# An antibody against an acidic patch of a nitrile reductase

A glutamate projecting from a loop just beyond a helix marked this site on NADPH-dependent 7-cyano-7-deazaguanine reductase from Sulfurovum sp. Beside it lay a cluster of aromatic side chains, with more acidic residues around the rim.

Target sequence: MKYGEKEIQEFDINAEENFWPNEHEKNYTINIELPEFMCLCPRSGYPDFAIMKLSYVPDKKVIELKALKLYINSFMYRHISHENSANEIFDALYSQLEPKSMKLIADFNPRGNVHTVIEIDSETF

Starting antibody Fv: VH: QVQLVQSGAEVKKPGASVKVSCKAFGYPFKYVRIHWVRQAPGQGLEWVGWILPINGKTNYAQKFQGRVTMTRDTSISTAYMELSRLRSDDTAVYYCARDRKRDRKLDIWGQGTMVTVSS VL: DIQMTQSPSSVSASVGDRVTIACRASESVRNYLNWYQQRPGKAPQLLIYAADNLQSGVPSRFSGSGSGTDFTLTINSLQPEDFATYYCQQMYEDPSTFGGGTKLEIK

Here is the predicted structure of the unmutated complex.
Amino acid sequence: MKYGEKEIQEFDINAEENFWPNEHEKNYTINIELPEFMCLCPRSGYPDFAIMKLSYVPDKKVIELKALKLYINSFMYRHISHENSANEIFDALYSQLEPKSMKLIADFNPRGNVHTVIEIDSETF
Amino acid sequence: QVQLVQSGAEVKKPGASVKVSCKAFGYPFKYVRIHWVRQAPGQGLEWVGWILPINGKTNYAQKFQGRVTMTRDTSISTAYMELSRLRSDDTAVYYCARDRKRDRKLDIWGQGTMVTVSS
Amino acid sequence: DIQMTQSPSSVSASVGDRVTIACRASESVRNYLNWYQQRPGKAPQLLIYAADNLQSGVPSRFSGSGSGTDFTLTINSLQPEDFATYYCQQMYEDPSTFGGGTKLEIK
Repeated sequence: MKYGEKEIQEFDINAEENFWPNEHEKNYTINIELPEFMCLCPRSGYPDFAIMKLSYVPDKKVIELKALKLYINSFMYRHISHENSANEIFDALYSQLEPKSMKLIADFNPRGNVHTVIEIDSETF
Repeated sequence: QVQLVQSGAEVKKPGASVKVSCKAFGYPFKYVRIHWVRQAPGQGLEWVGWILPINGKTNYAQKFQGRVTMTRDTSISTAYMELSRLRSDDTAVYYCARDRKRDRKLDIWGQGTMVTVSS
Repeated sequence: DIQMTQSPSSVSASVGDRVTIACRASESVRNYLNWYQQRPGKAPQLLIYAADNLQSGVPSRFSGSGSGTDFTLTINSLQPEDFATYYCQQMYEDPSTFGGGTKLEIK
């Protein structure tokens, strides 16, 4: 279980190879679903699972999918709340992509009769 | 309700530096670029550069490379422009203005800050 | 860098007149062209964005047209408050650049 832990801990979303140039002038939306997000509850350490849905209209950059998966997987050892994980992911991706618009939906598995869905949409800013 | 409020007028000698502030109200500051534009007395508008507050990334007009530094403090929703090694032709009103990337327009402007450089 | 050339540099007109102001880019800026009005002693105010979109709160007597390299601002039925300086600006690429301005004066 130690295999790959160093690569996850040292992952830099900001590295140039994590992005491609957008070659298209028209506006179009990229929709990506990452159905296996996991983080740890900050109080209990119990796993929290979510489906992450990312939508963005690119400007000059698009994210490489392997890089996105590695970044999302870096949260599986993190003690972090639902709200903080969604906001951290949004801000990191927004900062790097510099998109025309972006939306993140974090749809967490229900626990104790509570279903939390967090929506962050740059269009509502 | 959305507005940009700038610091007051400055009088400087040649060779000094000036730092102008621009405080944002009524919108999520860190996600929106701030441009700086100057206007010498009786002259047109001249673009200085922009900053994106979330990451601090900047882009400057070539004319100002090496003399201008744009920074921000997201905790107080404030952008800054510092211009060093001032000379008399830097005398101008300096404006900040916001740019929502999707629209590519400067829809809200600060009131302007007069910087006078005189010996 | 994309140079923006405005013409005329000044124009005299009377209340009620129709005025057109031209802006030419040295290379295509597609529709990323804005128009601003600046009254003496005031910050510029956005009138038109993306070549032909009227900014909220701007009177309908203002209109914009054009694409690529050639753009026009039209003011129909001038009012006393319209005597100001007008600037075009491209925001297609950095560095963003402004036209030299057109001063609209009362005749």

All structures were modelled, and every verdict on binding was computed from the modelled interface rather than measured. Numbering runs sequentially along each chain and follows no antibody scheme. Antibody residues are marked heavy-chain or light-chain, and other numbered residues belong to the target. Each trial was compared with the baseline, the best design so far, and its mutations were dropped unless they improved on it.

## The acidic loops and the rim

Trial 1 made heavy-chain R33Y/K101E. The arginine had formed a salt bridge with target Glu98, the projecting glutamate, and the lysine with Asp59. The pair was predicted to destabilize the complex. The tyrosine only grazed Glu98 and the new glutamate found no lasting partner, suggesting a cost to removing positive charge opposite an acidic surface.

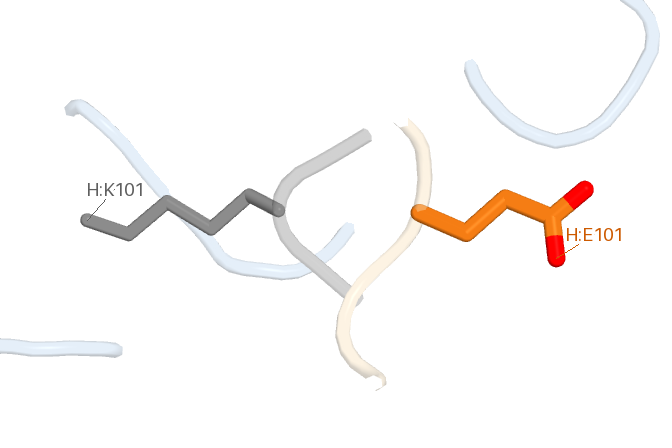
Heavy-chain K101E, with the old binder laid onto the new pose: the old side chain is gray, the new one orange, and target residues, blue in other close-ups, are too distant to appear. Here and below, any dashes link polar atoms that lie close in one sampled model; the text counts only contacts that most of the models share.

Trial 2 combined heavy-chain P28V with light-chain Y32D. The proline had rested against target Phe125, while the tyrosine had brushed Lys100. The changes were predicted to be tolerated, without gain. Valine kept the Phe125 contact and aspartate made no steady one, so either small nonpolar residue apparently suited the target's ring.

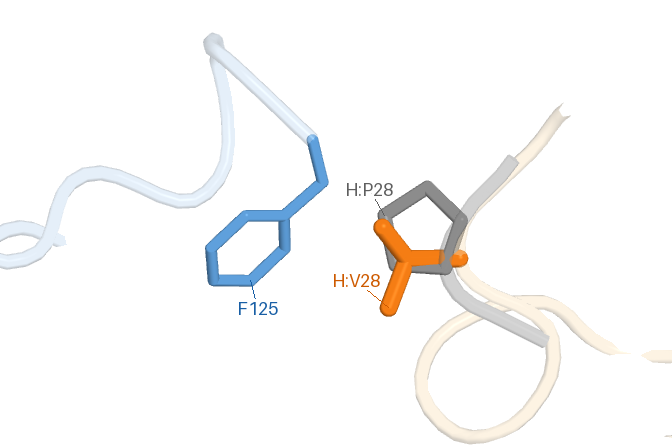
Heavy-chain P28V beside target Phe125.

Trial 3 paired heavy-chain L52F with light-chain Y92R. The leucine had lain against target Glu98, and the tyrosine had scarcely reached Glu25. This pair was predicted to stabilize the complex and became the baseline. Phenylalanine covered Tyr94 as well as Glu98, and arginine formed a salt bridge with Glu25. Broader packing, better charge pairing or both could explain the gain.

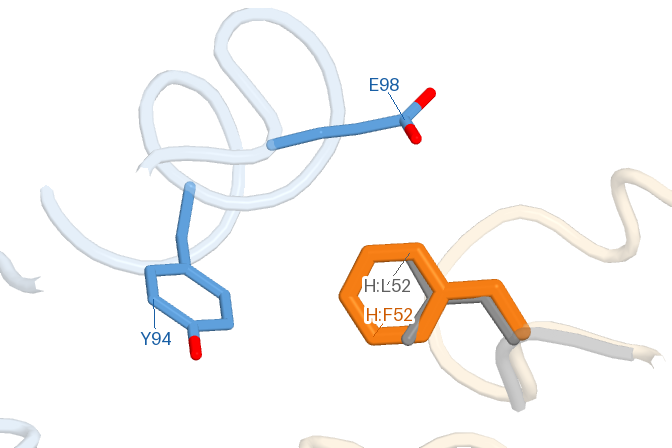
Heavy-chain L52F with target Tyr94 and Glu98.

Trial 4 introduced heavy-chain F52K/R102Q and light-chain R92H, replacing the ring on target Tyr94 and Glu98 and the arginines paired with Glu123 and Glu25. It was predicted to be severely damaging. Lysine bridged to Glu98, but heavy-chain Arg33 lost its own bridge there. Glutamine held Glu123 through a hydrogen bond, and histidine had no stable contact. The new charge pair probably could not repay the lost packing and salt bridges.

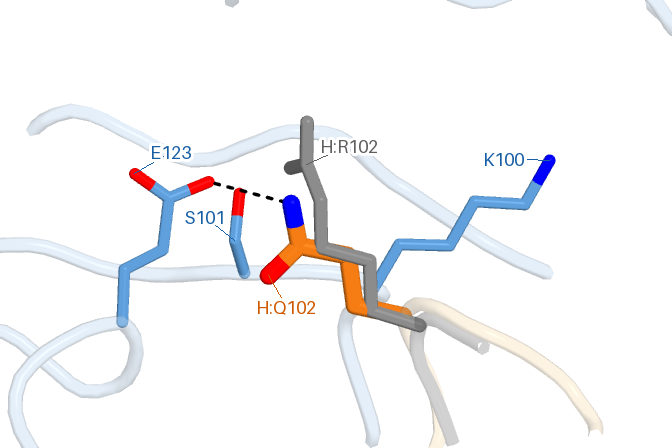
Heavy-chain R102Q with target Lys100, Ser101 and Glu123.

## The aromatic cluster and its surroundings

Trial 5 made heavy-chain Y31H/K57R and light-chain R92T. The tyrosine had nestled among target Phe90, Tyr94 and Phe125 while hydrogen-bonding to Asp91; the lysine had paired with Glu98 and the arginine with Glu25. The set was expected neither to help nor to hurt. Histidine kept the aromatic contacts and hydrogen bond, and the new arginine kept the Glu98 bridge. Salt bridges to Glu25 and Asp59 disappeared, hinting that these rim contacts were dispensable.

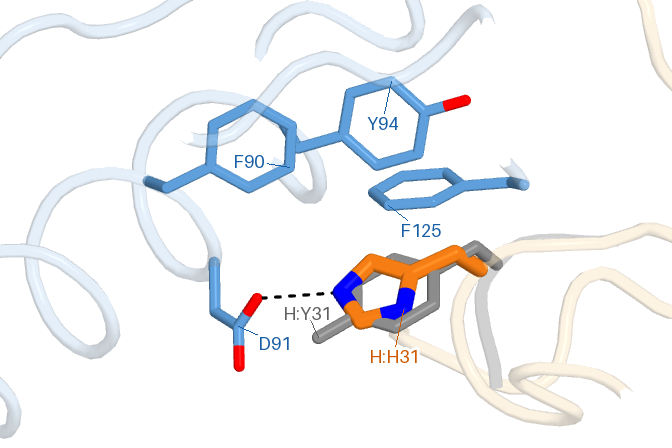
Heavy-chain Y31H among target Phe90, Asp91, Tyr94 and Phe125.

Trial 6 made light-chain E93Y/S96T at CDR-L3 positions that lacked steady target contacts. Predicted stability was essentially unchanged. Neither new side chain engaged the target, which fitted the neutral result.

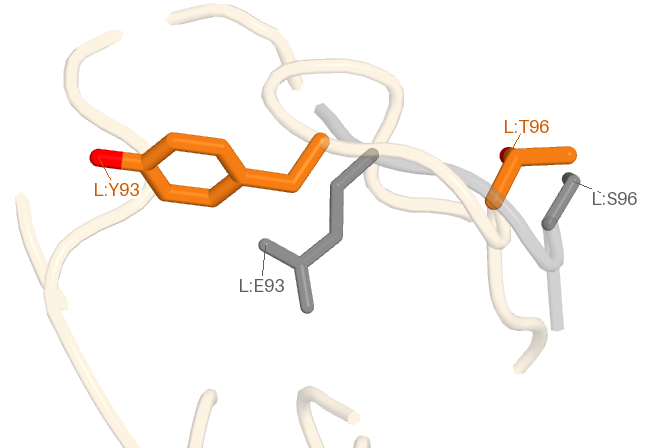
Light-chain E93Y/S96T, with no target residue near enough to draw.

Trial 7 tested heavy-chain Y31F/F52H/R102Y. The original residues had, respectively, filled the aromatic cluster while bonding to target Asp91, covered Tyr94 and Glu98, and paired with Glu123. The combination was predicted to destabilize the complex greatly. No reliable binding arrangement emerged, so new contacts could not be read. Losing a hydroxyl, a nonpolar ring and a positive charge together may have been too much.

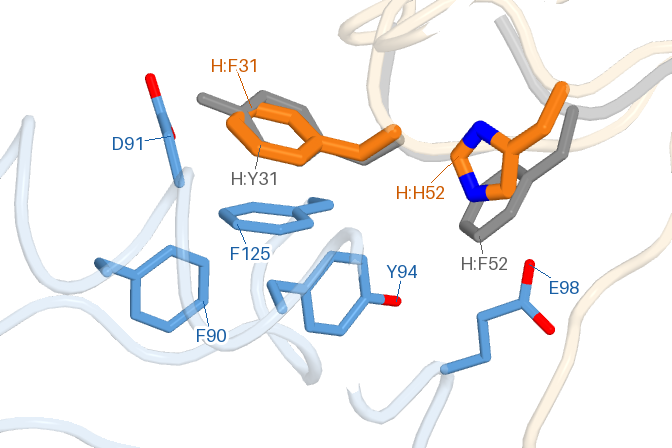
Heavy-chain Y31F/F52H with target Phe90, Asp91, Tyr94, Glu98 and Phe125.

Trial 8 made heavy-chain F52V/N55L/R100I. Besides the ring on target Tyr94 and Glu98, it replaced an asparagine hydrogen-bonded to Glu98 and the Ser95 backbone, and an arginine bonded to the Phe125 backbone. It was expected to hurt badly. The antibody again could not be placed with confidence. None of the new side chains could form hydrogen bonds, a plausible but unconfirmed cause.

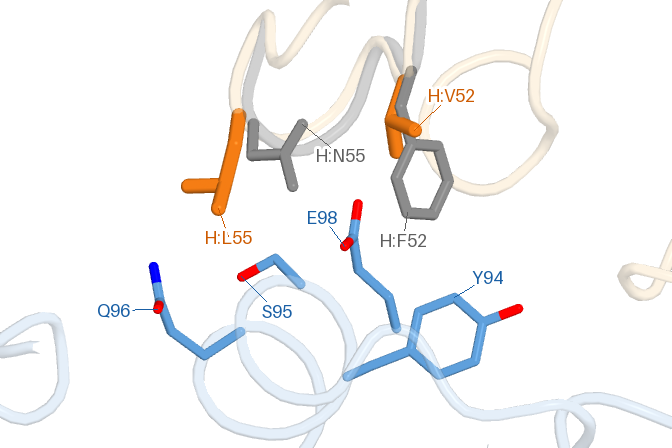
Heavy-chain F52V/N55L with target Tyr94, Ser95, Gln96 and Glu98.

## The helix end and the Glu98 loop

Trial 9 introduced heavy-chain R33Y/I54T. The arginine had paired with target Glu98, and the isoleucine had lain along Asp91, Tyr94 and Ser95 of the helix. The pair was predicted to be highly damaging. Tyrosine hardly reached Glu98, and threonine retained only Ser95. Charge pairing and helix coverage shrank together, and both losses probably mattered.

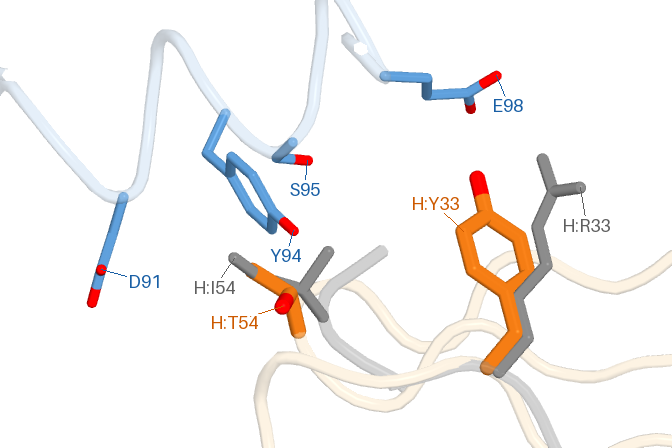
Heavy-chain R33Y/I54T with target Asp91, Tyr94, Ser95 and Glu98.

Trial 10 made heavy-chain R33K/K101N, changing the residues bridged to target Glu98 and Asp59. It was predicted to be advantageous and became the baseline. Lysine preserved the Glu98 bridge, asparagine sat lightly against Glu98, Pro99 and Lys100, and heavy-chain Phe52 extended onto Ser95. Several other contacts were lost, so the contacts did not readily explain the gain.

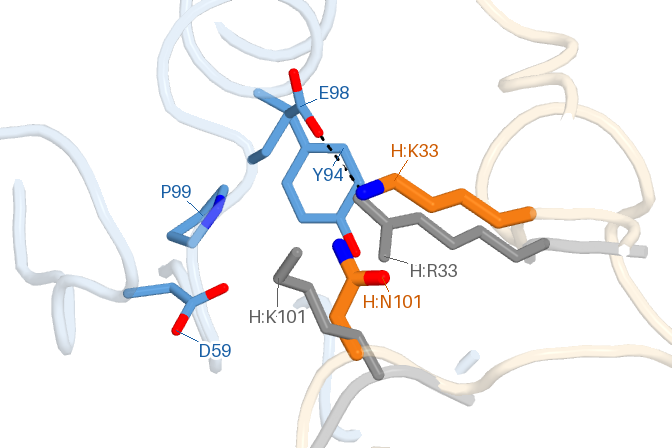
Heavy-chain R33K/K101N with target Asp59, Tyr94, Glu98 and Pro99.

Trial 11 tested heavy-chain F52L/L106F. The phenylalanine had spanned target Tyr94, Ser95 and Glu98, whereas the leucine had no regular partner. The mutations were predicted to destabilize the complex. The restored leucine touched only Glu98, the new phenylalanine made no lasting contact, and heavy-chain Lys33 lost its salt bridge. Together with trial 3, this suggested that a broad ring suited heavy-chain position 52.

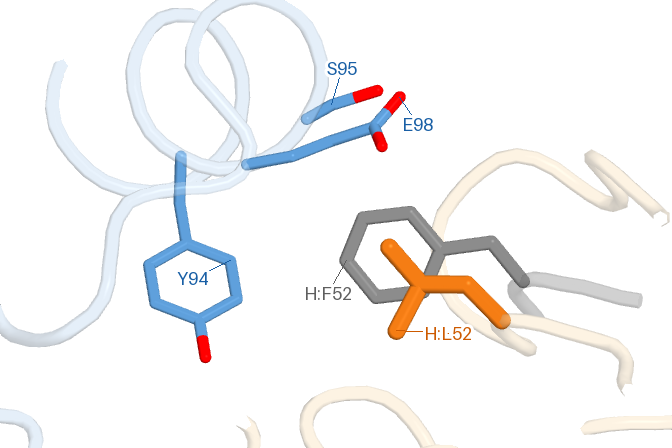
Heavy-chain F52L with target Tyr94, Ser95 and Glu98.

Trial 12 made heavy-chain Y31I/R102Q, replacing the tyrosine in the aromatic cluster and the arginine paired with target Glu123. It was expected to hurt severely. Isoleucine kept Tyr94 and Phe125 but lost Phe90 and Asp91, while glutamine only skimmed Lys100, Ser122 and Glu123. The comparison with histidine in trial 5 suggested a preference for a hydrogen-bonding ring, although the lost salt bridge could also have been responsible.

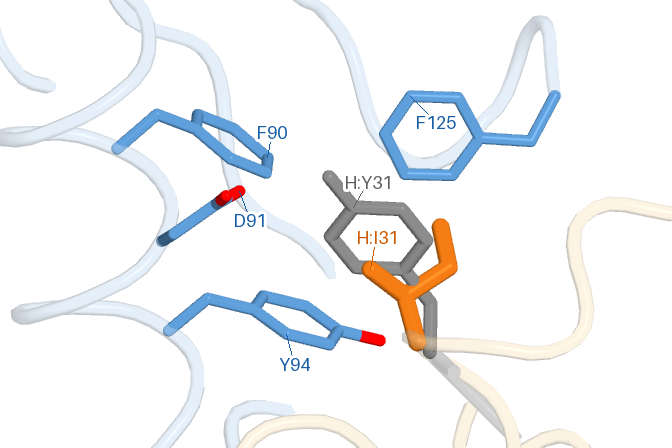
Heavy-chain Y31I among target Phe90, Asp91, Tyr94 and Phe125.

Trial 13 introduced heavy-chain F52N/N55S/N101K. The ring had covered target Tyr94, Ser95 and Glu98, the first asparagine had rested on Ser95, and the second had brushed the Glu98 loop. The set was predicted to be damaging. The new asparagine hydrogen-bonded to Glu98, serine made only glancing contacts, and lysine regained the Asp59 bridge. However, heavy-chain Lys33 and Lys57 both lost their Glu98 bridges, which, with the missing ring, probably outweighed the gains.

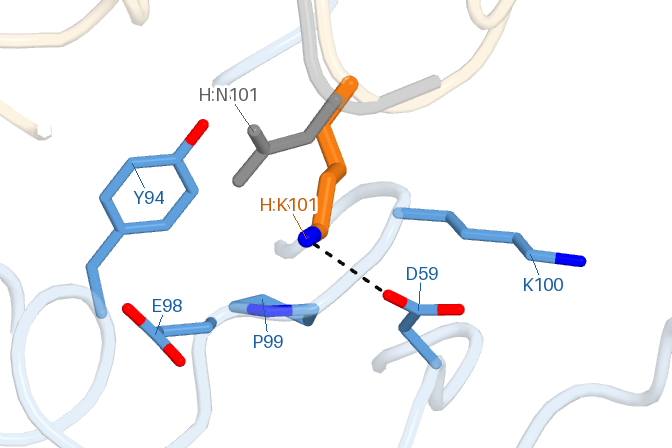
Heavy-chain N101K with target Asp59, Tyr94, Glu98, Pro99 and Lys100.

Trial 14 made heavy-chain K33Y/N101K. The lysine had paired with target Glu98, and the asparagine had lightly touched that loop. The pair was expected to hurt. Tyrosine once more fell almost short of Glu98. The new lysine took Glu123 while heavy-chain Arg102 switched to Asp59, an exchange that apparently did not offset the lost Glu98 bridge.

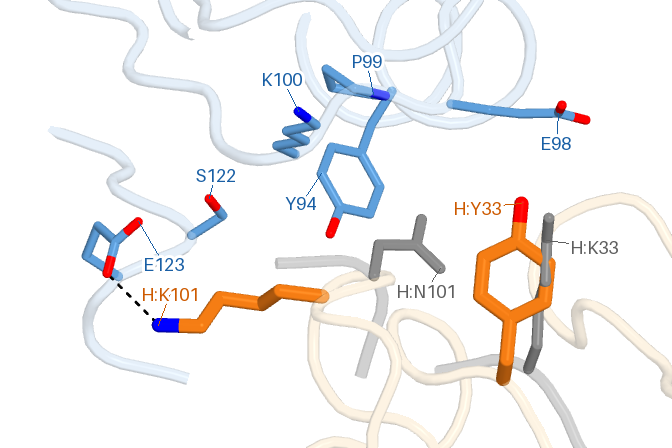
Heavy-chain K33Y/N101K with target Tyr94, Glu98, Pro99, Lys100, Ser122 and Glu123.

## The helix face and the CDR3 loops

Trial 15 tested heavy-chain I54H/R104N. The isoleucine had lain against target Asp91 and Ser95, and the arginine had paired with Asp59. The changes were predicted to destabilize the complex. Histidine kept only Asp91, and asparagine hydrogen-bonded to Asp59 and Lys60. Heavy-chain Lys30 and Tyr31 lost their polar bonds to Asp91, suggesting that the new ring had disturbed its neighbours.

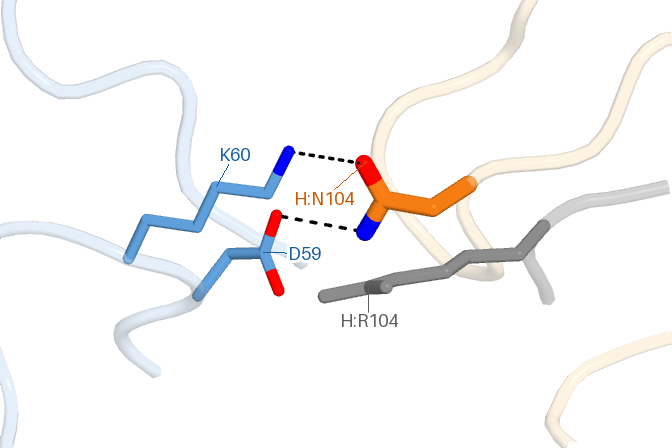
Heavy-chain R104N with target Asp59 and Lys60.

Trial 16 made heavy-chain I54Y/N101Q, replacing the same isoleucine on the helix and the asparagine beside the target's Glu98 loop. It was predicted to be strongly damaging. Tyrosine kept Asp91 and Ser95, and glutamine bonded to the backbone of Glu98 and Pro99. Yet heavy-chain Lys30 lost its salt bridge, and heavy-chain Tyr31 its packing against Phe90 and Asp91. The bulkier residue on the helix may again have displaced CDR-H1.

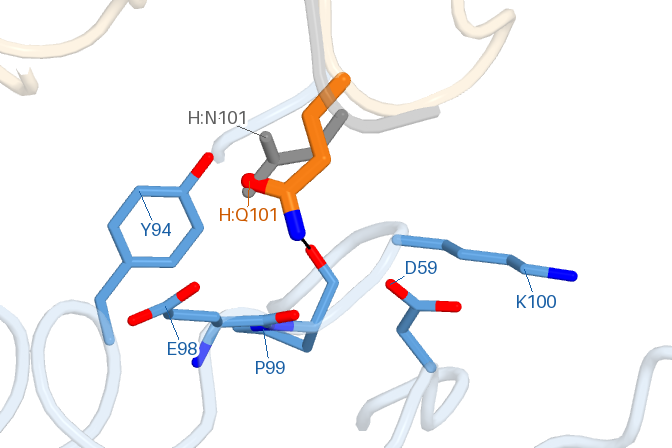
Heavy-chain N101Q with target Asp59, Tyr94, Glu98, Pro99 and Lys100.

Trial 17 combined heavy-chain D99L with light-chain E93Y/S96T, all at positions without steady target contacts. The set was predicted to stabilize the complex and was kept. The new side chains were no more engaged, although heavy-chain Arg100 regained its hydrogen bond to the target Phe125 backbone. The light-chain pair had been neutral on an earlier baseline, pointing tentatively to D99L. Removing a negative charge may have suited the acidic site or reshaped CDR-H3, but direct contacts gave no explanation.

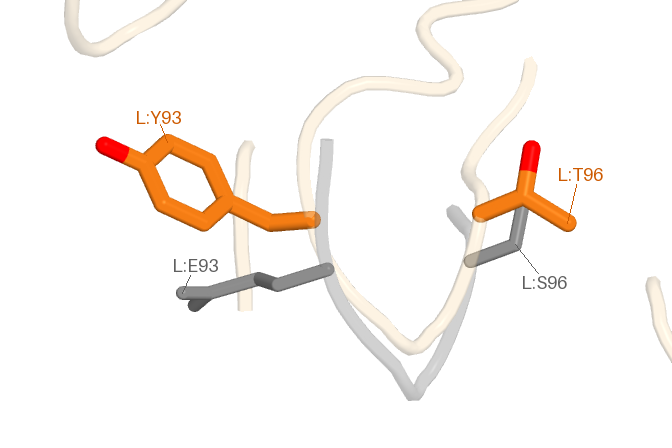
Light-chain E93Y/S96T, with no target residue within drawing distance.

## The whole interface

The best design came from trial 17 and carried heavy-chain R33K/L52F/D99L/K101N and light-chain Y92R/E93Y/S96T. It was predicted to form a far more stable complex than the starting antibody, with a confidently modelled interface.

Final sequence: VH: QVQLVQSGAEVKKPGASVKVSCKAFGYPFKYVKIHWVRQAPGQGLEWVGWIFPINGKTNYAQKFQGRVTMTRDTSISTAYMELSRLRSDDTAVYYCARLRNRDRKLDIWGQGTMVTVSS VL: DIQMTQSPSSVSASVGDRVTIACRASESVRNYLNWYQQRPGKAPQLLIYAADNLQSGVPSRFSGSGSGTDFTLTINSLQPEDFATYYCQQMRYDPTTFGGGTKLEIK

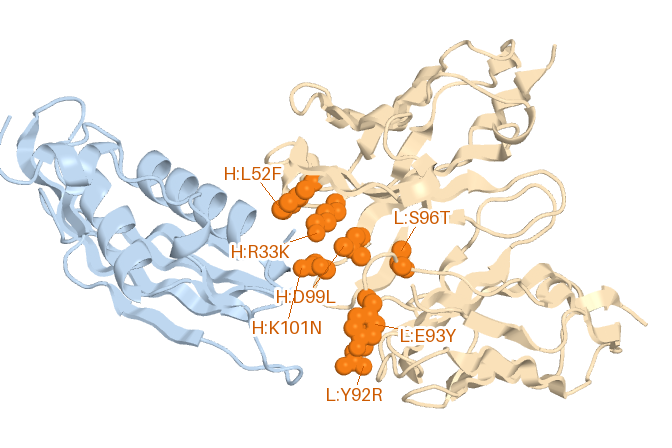
The final complex, with the target pale blue, the antibody pale orange and side chains that differ from the start as orange spheres.

The predictions favored aromatic packing on the target helix, surrounded by positive charge. On the heavy chain, this meant a hydrogen-bonding ring, tyrosine or histidine, at position 31, phenylalanine at 52 and isoleucine at 54. They also favored lysine or arginine at heavy-chain positions 33 and 57 for target Glu98, heavy-chain Lys30 for Asp91, and heavy-chain Arg102 for Glu123. Heavy-chain position 101 needed no charge, as its asparagine ultimately bonded to the backbone of target Glu98 and Pro99, and the light-chain bridges to Glu25 appeared less critical.

Because mutations always came in groups, these preferences remained inferences. The predictions disfavored heavy chains with tyrosine at 33, a smaller or polar residue at 52, threonine or a ring at 54, a side chain unable to hydrogen-bond at 31, or an uncharged one at 102.